Biochemist: The target is a GIY-YIG domain-containing protein from Candidatus Thorarchaeota: MKGAYVLIIRVKQPVSVQIKSLGNISFDPGEWIYIGSAMGDGSTSLENRLERHFRKDKTIYWHIDYLLDSVAELVEAIWTRSSRSIECDLVHLIDSHNDFIAGPNGFGSSDCKRGSSTHIYFYQGNNILRIVLIQSFQALGFQPSFTQDGQI

The starting nanobody, numbered sequentially, is: QVQLVESGGGLVQAGGSLRLSCAASGFTSTKAIDHWYRQAPGKEREWVAAINYGNNATHYADSVKGRFTISRDNAKNTVYLQMNSLKPEDTAVYYCNVRDIFRGADPQDYWGQGTQVTVSS

Predicted starting complex, target first:
């Protein structure tokens, strides 16, 4: 299946990771989100992408893999099926939201022309993060689903 | 320009309490995250606690959880570390750190000069 997702990641203590293309990246304690999509078949399908993110023993390939290989905890994924790529639309909504702080430039593989050069965000709001993310998907015309283990 | 000044350090007996203060000036952003770090002689600097400016969420190192409390007074632009049930192992120079996260730019780190805490047995 094709679609988009948001990972909710809990950081309980400062985490630093070394990423060759980005250098030393630090993640402060709190709630972080990563915005991604899976628009392929087989190994690049939404099912396989989400299952892979929750798996512990995997080869480091994407920027997000460095964070997920650390002590940071992948708590939940919020996802929707979509035949069109909506990843950039999600990034634009999050980037414009006052309660999200953009992470490092170049984190993630997206090339969204209208703003943020990152797909990783820090959440600093008082509302329940899951509810804020549900509203973001609904603003784009989607009803999201959830997983705490990568099974969909 | 951002300046951080720690105070409240000193000598205290084991089991005692101290309250550290970090007064901040020159900030223009409400998106900063405040940390306390400490460094004992001959050891690497270690993280102690954090408070998120946006929602005041707090986080603690396991070694201090339940004994230390981080808090903020926004009217005074000051962050506190209440340290209770102090142990000789808490002896260190304590540093206030502010990480200022900006969209599209590398985070800026600001550090205070440190305040000495000595816990006698």
């Amino acid at each position: 299946m094709k679609g988009a997702y948001v990972l909710i990641i809990r950081v309980k203590q400062p985490v630093s990771v070394q990423i060759k293309s980005l250098g030393n990246i630090s993640f402060d304690p709190g709630e972080w989100i990563y915005i991604g999509s899976a628009m392929g078949d087989g190994s690049t399908s939404l099912e396989n992408r989400l299952e892979r993110h929750f798996r512990k023993d995997k080869t480091i390939y994407w920027h997000i893999d460095y964070l997920l290989d650390s002590v940071a905890e992948l708590v939940e994924a919020i996802w929707t099926r979509s035949s069109r790529s909506i990843e950039c639309d999600l990034v634009h909504l999050i980037d414009s939201h006052n309660d999200f702080i953009a992470g490092p430039n170049g984190f993630g593989s997206s090339d969204c022309k209208r703003g943020s050069s990152t797909h990783i965000y820090f959440y600093q709001g008082n509302n329940i993060l899951r509810i804020v993310l549900i509203q973001s998907f609904q603003a784009l015309g989607f009803q999201p689903s959830f997983t705490q283990d990568g099974q969909i | 320009q951002v300046q951080l000044v720690e105070s409240g350090g000193g000598l205290v007996q084991a089991g005692g309490s101290l309250r550290l203060s970090c007064a901040a000036s020159g900030f223009t952003s409400t998106k900063a995250i405040d940390h306390w770090y400490r460094q004992a002689p001959g050891k690497e600097r270690e993280w102690v606690a954090a408070i998120n400016y946006g929602n005041n969420a707090t986080h603690y190192a396991d070694s201090v959880k339940g004994r230390f409390t981080i808090s903020r007074d926004n009217a005074k632009n000051t962050v506190y570390l209440q340290m209770n049930s102090l142990k000789p192992e808490d002896t260190a120079v304590y540093y206030c750190n502010v990480r200022d996260i900006f969209r599209g730019a590398d985070p800026q780190d600001y550090w205070g000069q440190g305040t000495q805490v000595t816990v006698s047995s």

Structural biologist: All structures and binding changes here are computed predictions, not measurements.

Biochemist: The first trial is N55D+R99A. Binder N55 rests on target Q124 and hydrogen-bonds to the target's G125 backbone, while R99 forms a salt bridge with target D28. What happens?

Structural biologist: The pair is predicted to weaken binding greatly, and no reliable pose emerges. Losing the bridge could contribute, but the mutations aren't separated. The starting design remains the template, our best so far.

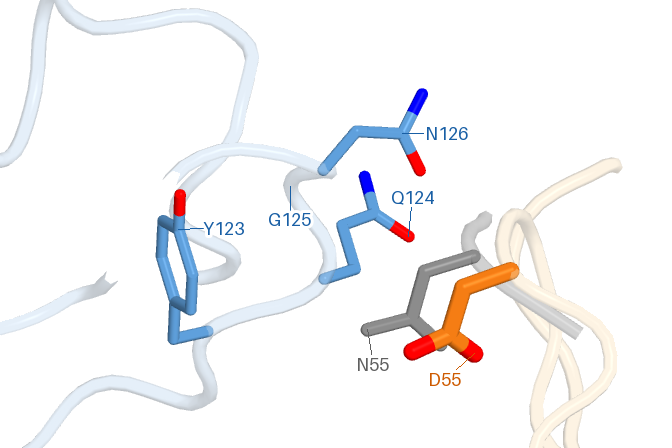
N55D near target Y123, Q124, G125 and N126, with the old side chain gray, the new orange and target residues blue. Here and below, any dashes link polar atoms that lie close in one sampled model; some don't hold up in repeat predictions, and the text doesn't count them.

Biochemist: What about I33V+G54K? I33 lies against target D28 and F122, and G54 grazes target Q124 and N126.

Structural biologist: That comes out ahead in the prediction and becomes the template. V33 keeps both contacts. K54 bridges to target D99, hydrogen-bonds to target N98's backbone and leans on Q124, so its reach and charge may help. Binder N55 also gains a bond to Q124's backbone, while N52 leaves target F122.

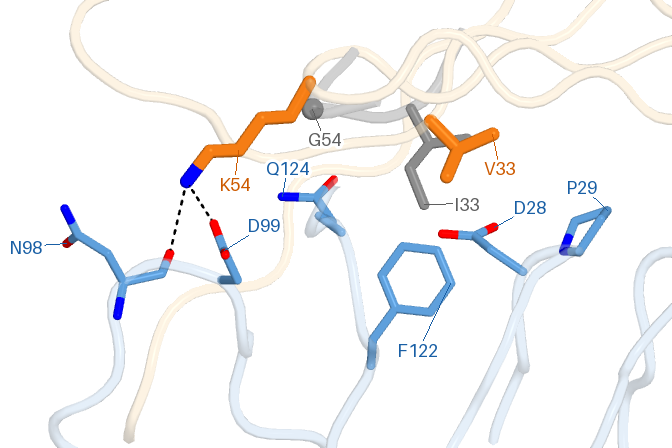
I33V+G54K with target D28, N98, D99, F122 and Q124.

Biochemist: Next is R99F+R103G, in CDR3. In this template R99 sits against target S26, and R103 pairs with target D95.

Structural biologist: It is predicted to bind far worse, with no dependable placement on the target. Removing two positive charges may be costly near these acidic residues.

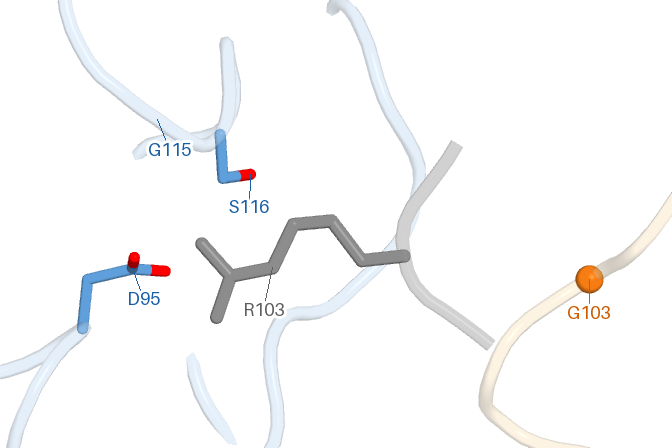
R103G overlaid on the template's pose, near target D95, G115 and S116.

Biochemist: And K54N+R99H? K54 engages target N98, D99 and Q124; R99 touches target S26.

Structural biologist: This falls behind in the prediction. H99 keeps S26 and hydrogen-bonds to target D28. The shorter, neutral N54 bonds to Q124's backbone but gives up N98 and D99. The new bonds apparently don't repay the losses.

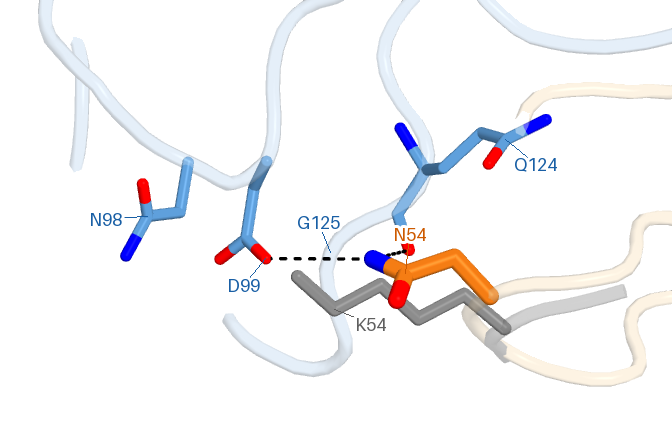
K54N beside target N98, D99, Q124 and G125.

Biochemist: How does N55M+R99N fare? N55 bonds to the backbone of target Q124 and G125, and R99 meets target S26.

Structural biologist: Predicted binding is much weaker. M55 has no stable contact, and N99 only skims target S26 and D28. Binder N56 picks up bonds to target Q124 and N126, but K54 loses its N98 bond. Methionine lacks asparagine's amide, which may unsettle CDR2.

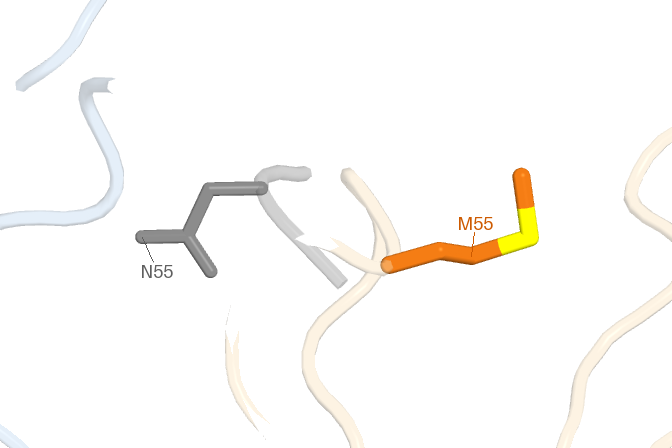
N55M with the template overlaid on the new pose, and no target residue close enough to draw.

Biochemist: Then A32D+N55T. A32 brushes target I101 and Q124, and N55 has those backbone bonds.

Structural biologist: The variant comes out far behind in the prediction. D32 merely grazes Q124. T55 still lies against target Q124 and G125, but without the hydrogen bonds. Threonine may be too short to make them, though the added charge at 32 could also matter.

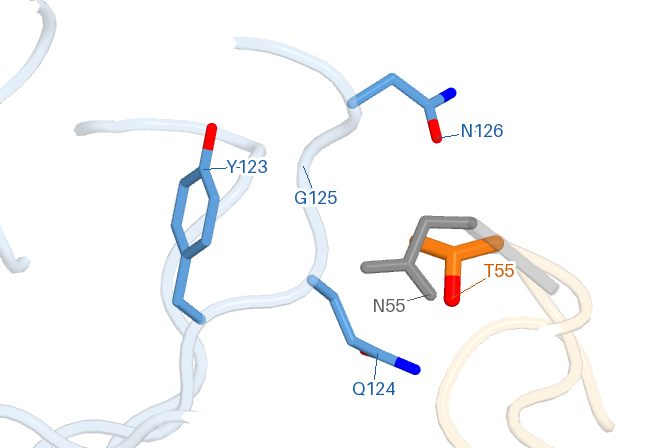
N55T beside target Y123, Q124, G125 and N126.

Biochemist: What of N52T+R99Y+R103F? N52 hydrogen-bonds to target Q124, R99 contacts target S26, and R103 bridges to target D95.

Structural biologist: Together they are predicted to weaken binding sharply. The pose is too uncertain to read contacts from, so blaming the exchange of arginines for aromatic rings is only a guess.

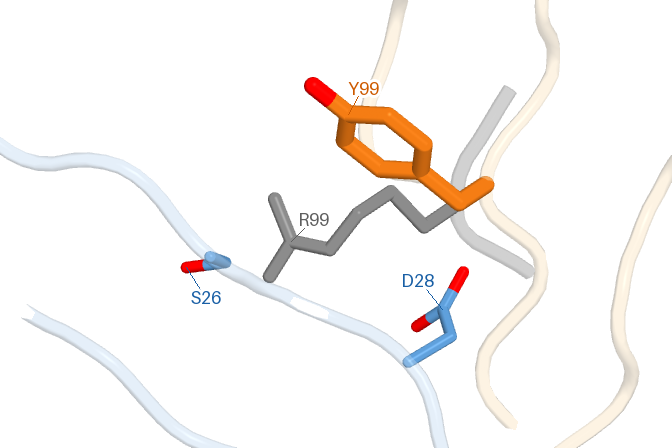
R99Y overlaid on the template's pose, near target S26 and D28.

Biochemist: And K31T+H59Y? K31 rests on target I101, and H59 on target P29.

Structural biologist: Predicted binding is about unchanged, so the template stays. T31 loses steady contact, while the larger Y59 ring spreads over target K12, P29 and G30. A loss and a gain may cancel, or neither may matter much.

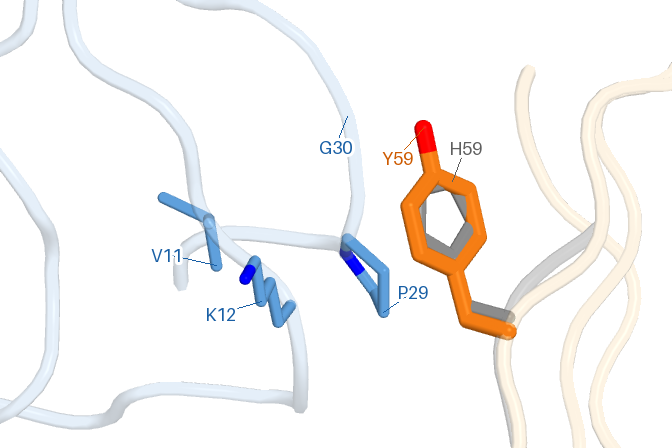
H59Y with target V11, K12, P29 and G30.

Biochemist: Next comes A32L+R103L+G104P. A32 lightly touches target I101 and Q124, R103 pairs with target D95, and G104 brushes target N105.

Structural biologist: This is predicted to bind worse. P104 settles against N105, but L32 has no lasting contact and L103 just reaches the target's P104. The lost salt bridge is a plausible cause, and proline may also constrain the loop.

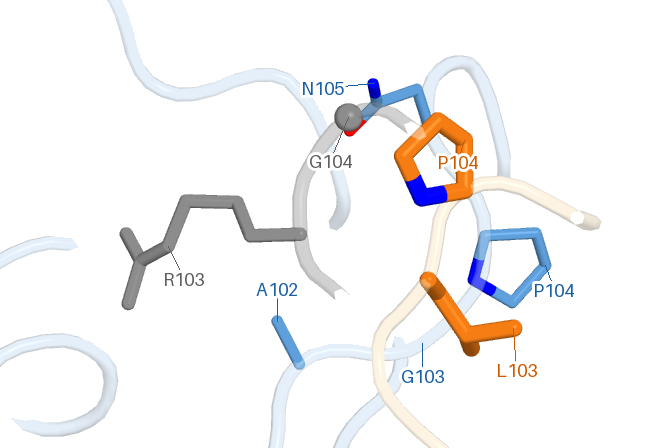
R103L+G104P near target A102, G103, P104 and N105, with the template overlaid on the new pose.

Biochemist: What does N52T+R99Q do, given N52's bond to target Q124 and R99's contact with target S26?

Structural biologist: It lands far behind in the prediction. T52 sits against target F122 and Q124 without the hydrogen bond, and Q99 hardly reaches target S26 and D28. Either the missing bond or the missing charge could be responsible.

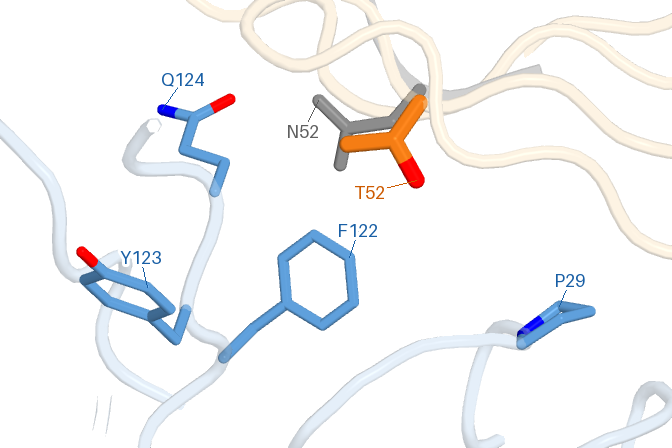
N52T among target P29, F122, Y123 and Q124.

Biochemist: Consider K31L+Y53V+K54R. K31 lies on target I101, Y53 grazes target Q124, and K54 engages target N98, D99 and Q124.

Structural biologist: It comes out roughly level in the prediction, and the template is kept. R54 reproduces lysine's contacts, suggesting that either long, positive side chain fits. L31 only brushes Q124, and V53 has no steady partner. Binder W47 loses target P29 and N55 its Q124 backbone bond, with no evident net cost.

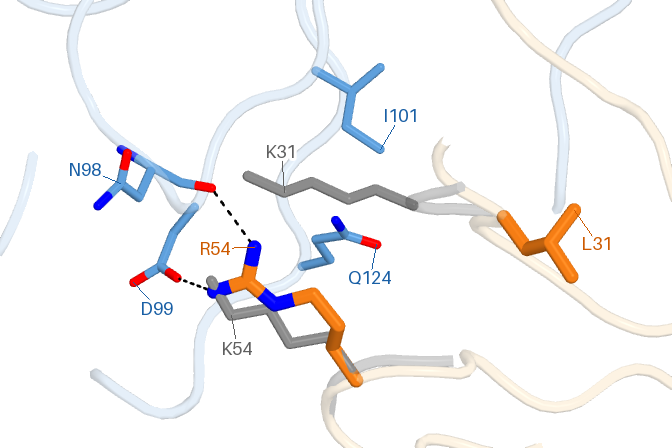
K54R+K31L with target N98, D99, I101 and Q124.

Biochemist: How about A32S+D34I+I101R? A32 skims target I101 and Q124, and D34 has no stable contact. The binder's own I101 just reaches target I101 and A102.

Structural biologist: These mutations are predicted to strengthen binding, and all enter the template. R101 bridges to target D28, bonds to target S26's backbone and lies against target W32 and F122. Binder R99 gains contact with D28, and G104 forms backbone bonds with target A102 and G103. S32 and I34 have little or no contact, so arginine, which suits an acid beside aromatic rings, is the likeliest contributor, though it isn't tested alone.

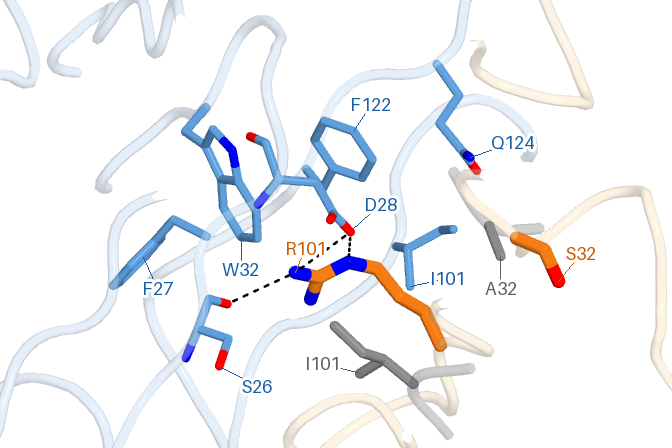
I101R+A32S with target S26, D28, W32, I101, F122 and Q124.

Biochemist: Then S32D+N52G? S32 grazes target Q124, and N52 hydrogen-bonds to it.

Structural biologist: The prediction puts it behind. D32 has no steady contact, and G52 scarcely meets Q124. Binder Y53's backbone gains a bond to Q124, but K54 and N55 lose their bonds to the target backbone. N52 may therefore help position its CDR2 neighbors.

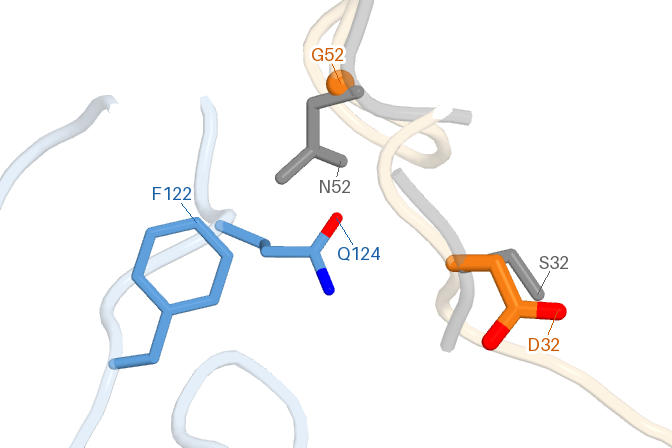
N52G+S32D near target F122 and Q124.

Biochemist: What happens with V33F+Y53N+A105G? V33 sits against target D28 and F122, Y53 has no stable partner, and A105 brushes target G103 and P104.

Structural biologist: It is predicted to bind much worse. F33 keeps valine's partners, while N53 and G105 make no steady contact. Binder H35, N52 and R99 lose their packing against target P29, Q124 and D28, respectively. The bulky ring may be crowding the interface.

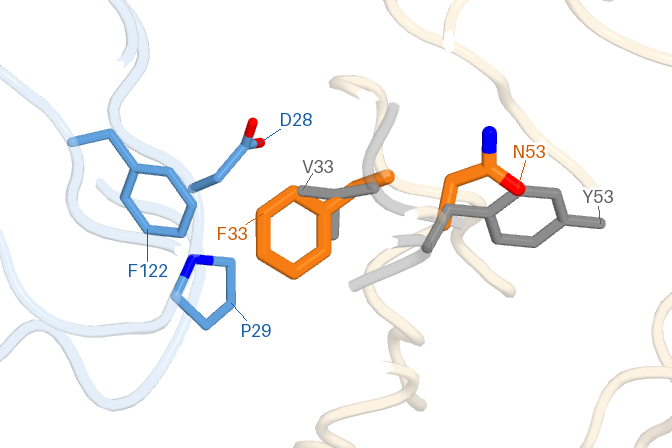
V33F+Y53N with target D28, P29 and F122.

Biochemist: And T30S+K31N+D100E? K31 rests on target I101, while T30 and D100 have no consistent contact.

Structural biologist: This is predicted to bind better and becomes the template. N31 keeps I101, adds contact with target Q124 and hydrogen-bonds to it through its own backbone. S30 and E100 remain unengaged. Binder R103 gains target I101, although K54 loses its D99 bridge and R101 leaves target F122. The closer fit at Q124 may help, but these mixed changes don't settle the cause.

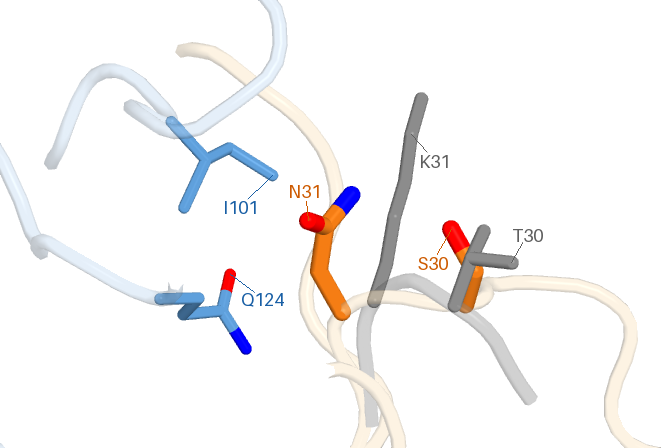
K31N+T30S near target I101 and Q124.

Biochemist: Which design is best overall?

Structural biologist: That last template, carrying T30S+K31N+A32S+I33V+D34I+G54K+D100E+I101R. It is predicted to bind far better than the start, with a confidently modelled interface: QVQLVESGGGLVQAGGSLRLSCAASGFTSSNSVIHWYRQAPGKEREWVAAINYKNNATHYADSVKGRFTISRDNAKNTVYLQMNSLKPEDTAVYYCNVRERFRGADPQDYWGQGTQVTVSS

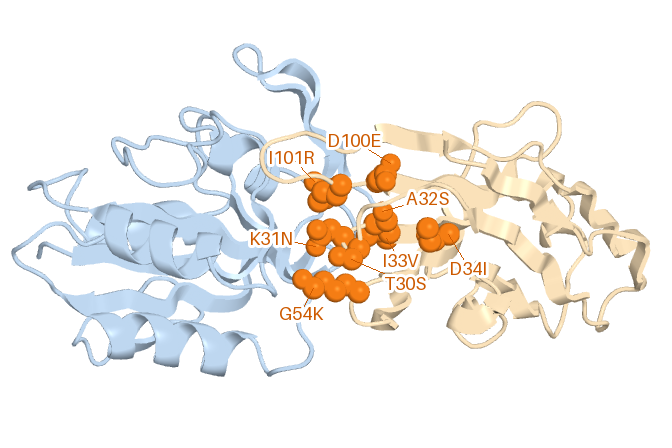
The final complex, with the target pale blue, the binder pale orange and side chains that differ from the start as orange spheres.

Biochemist: So what does this target want from a binder?

Structural biologist: The predictions favor long, positive CDR3 side chains facing its acids: R99 and R101 at target D28, and R103 at target D95. Binder G104 bonds backbone to backbone with target A102, G103 and N105, while D106 and P107 meet target S26.

Around target Q124 they favor asparagines at binder 31, 52 and 55, for close contact and hydrogen bonds, with lysine or arginine at 54 reaching target N98's backbone. A compact V33 fits against target D28 and F122, and the rings of binder H35, W47 and H59 cover target P29, with tyrosine apparently tolerated at 59.

They argue against replacing R99, R103, N52 or N55, or placing a bulky ring at 33 or aspartate at 32. Every such variant falls behind in the prediction, though always alongside other mutations, so each individual preference remains an inference.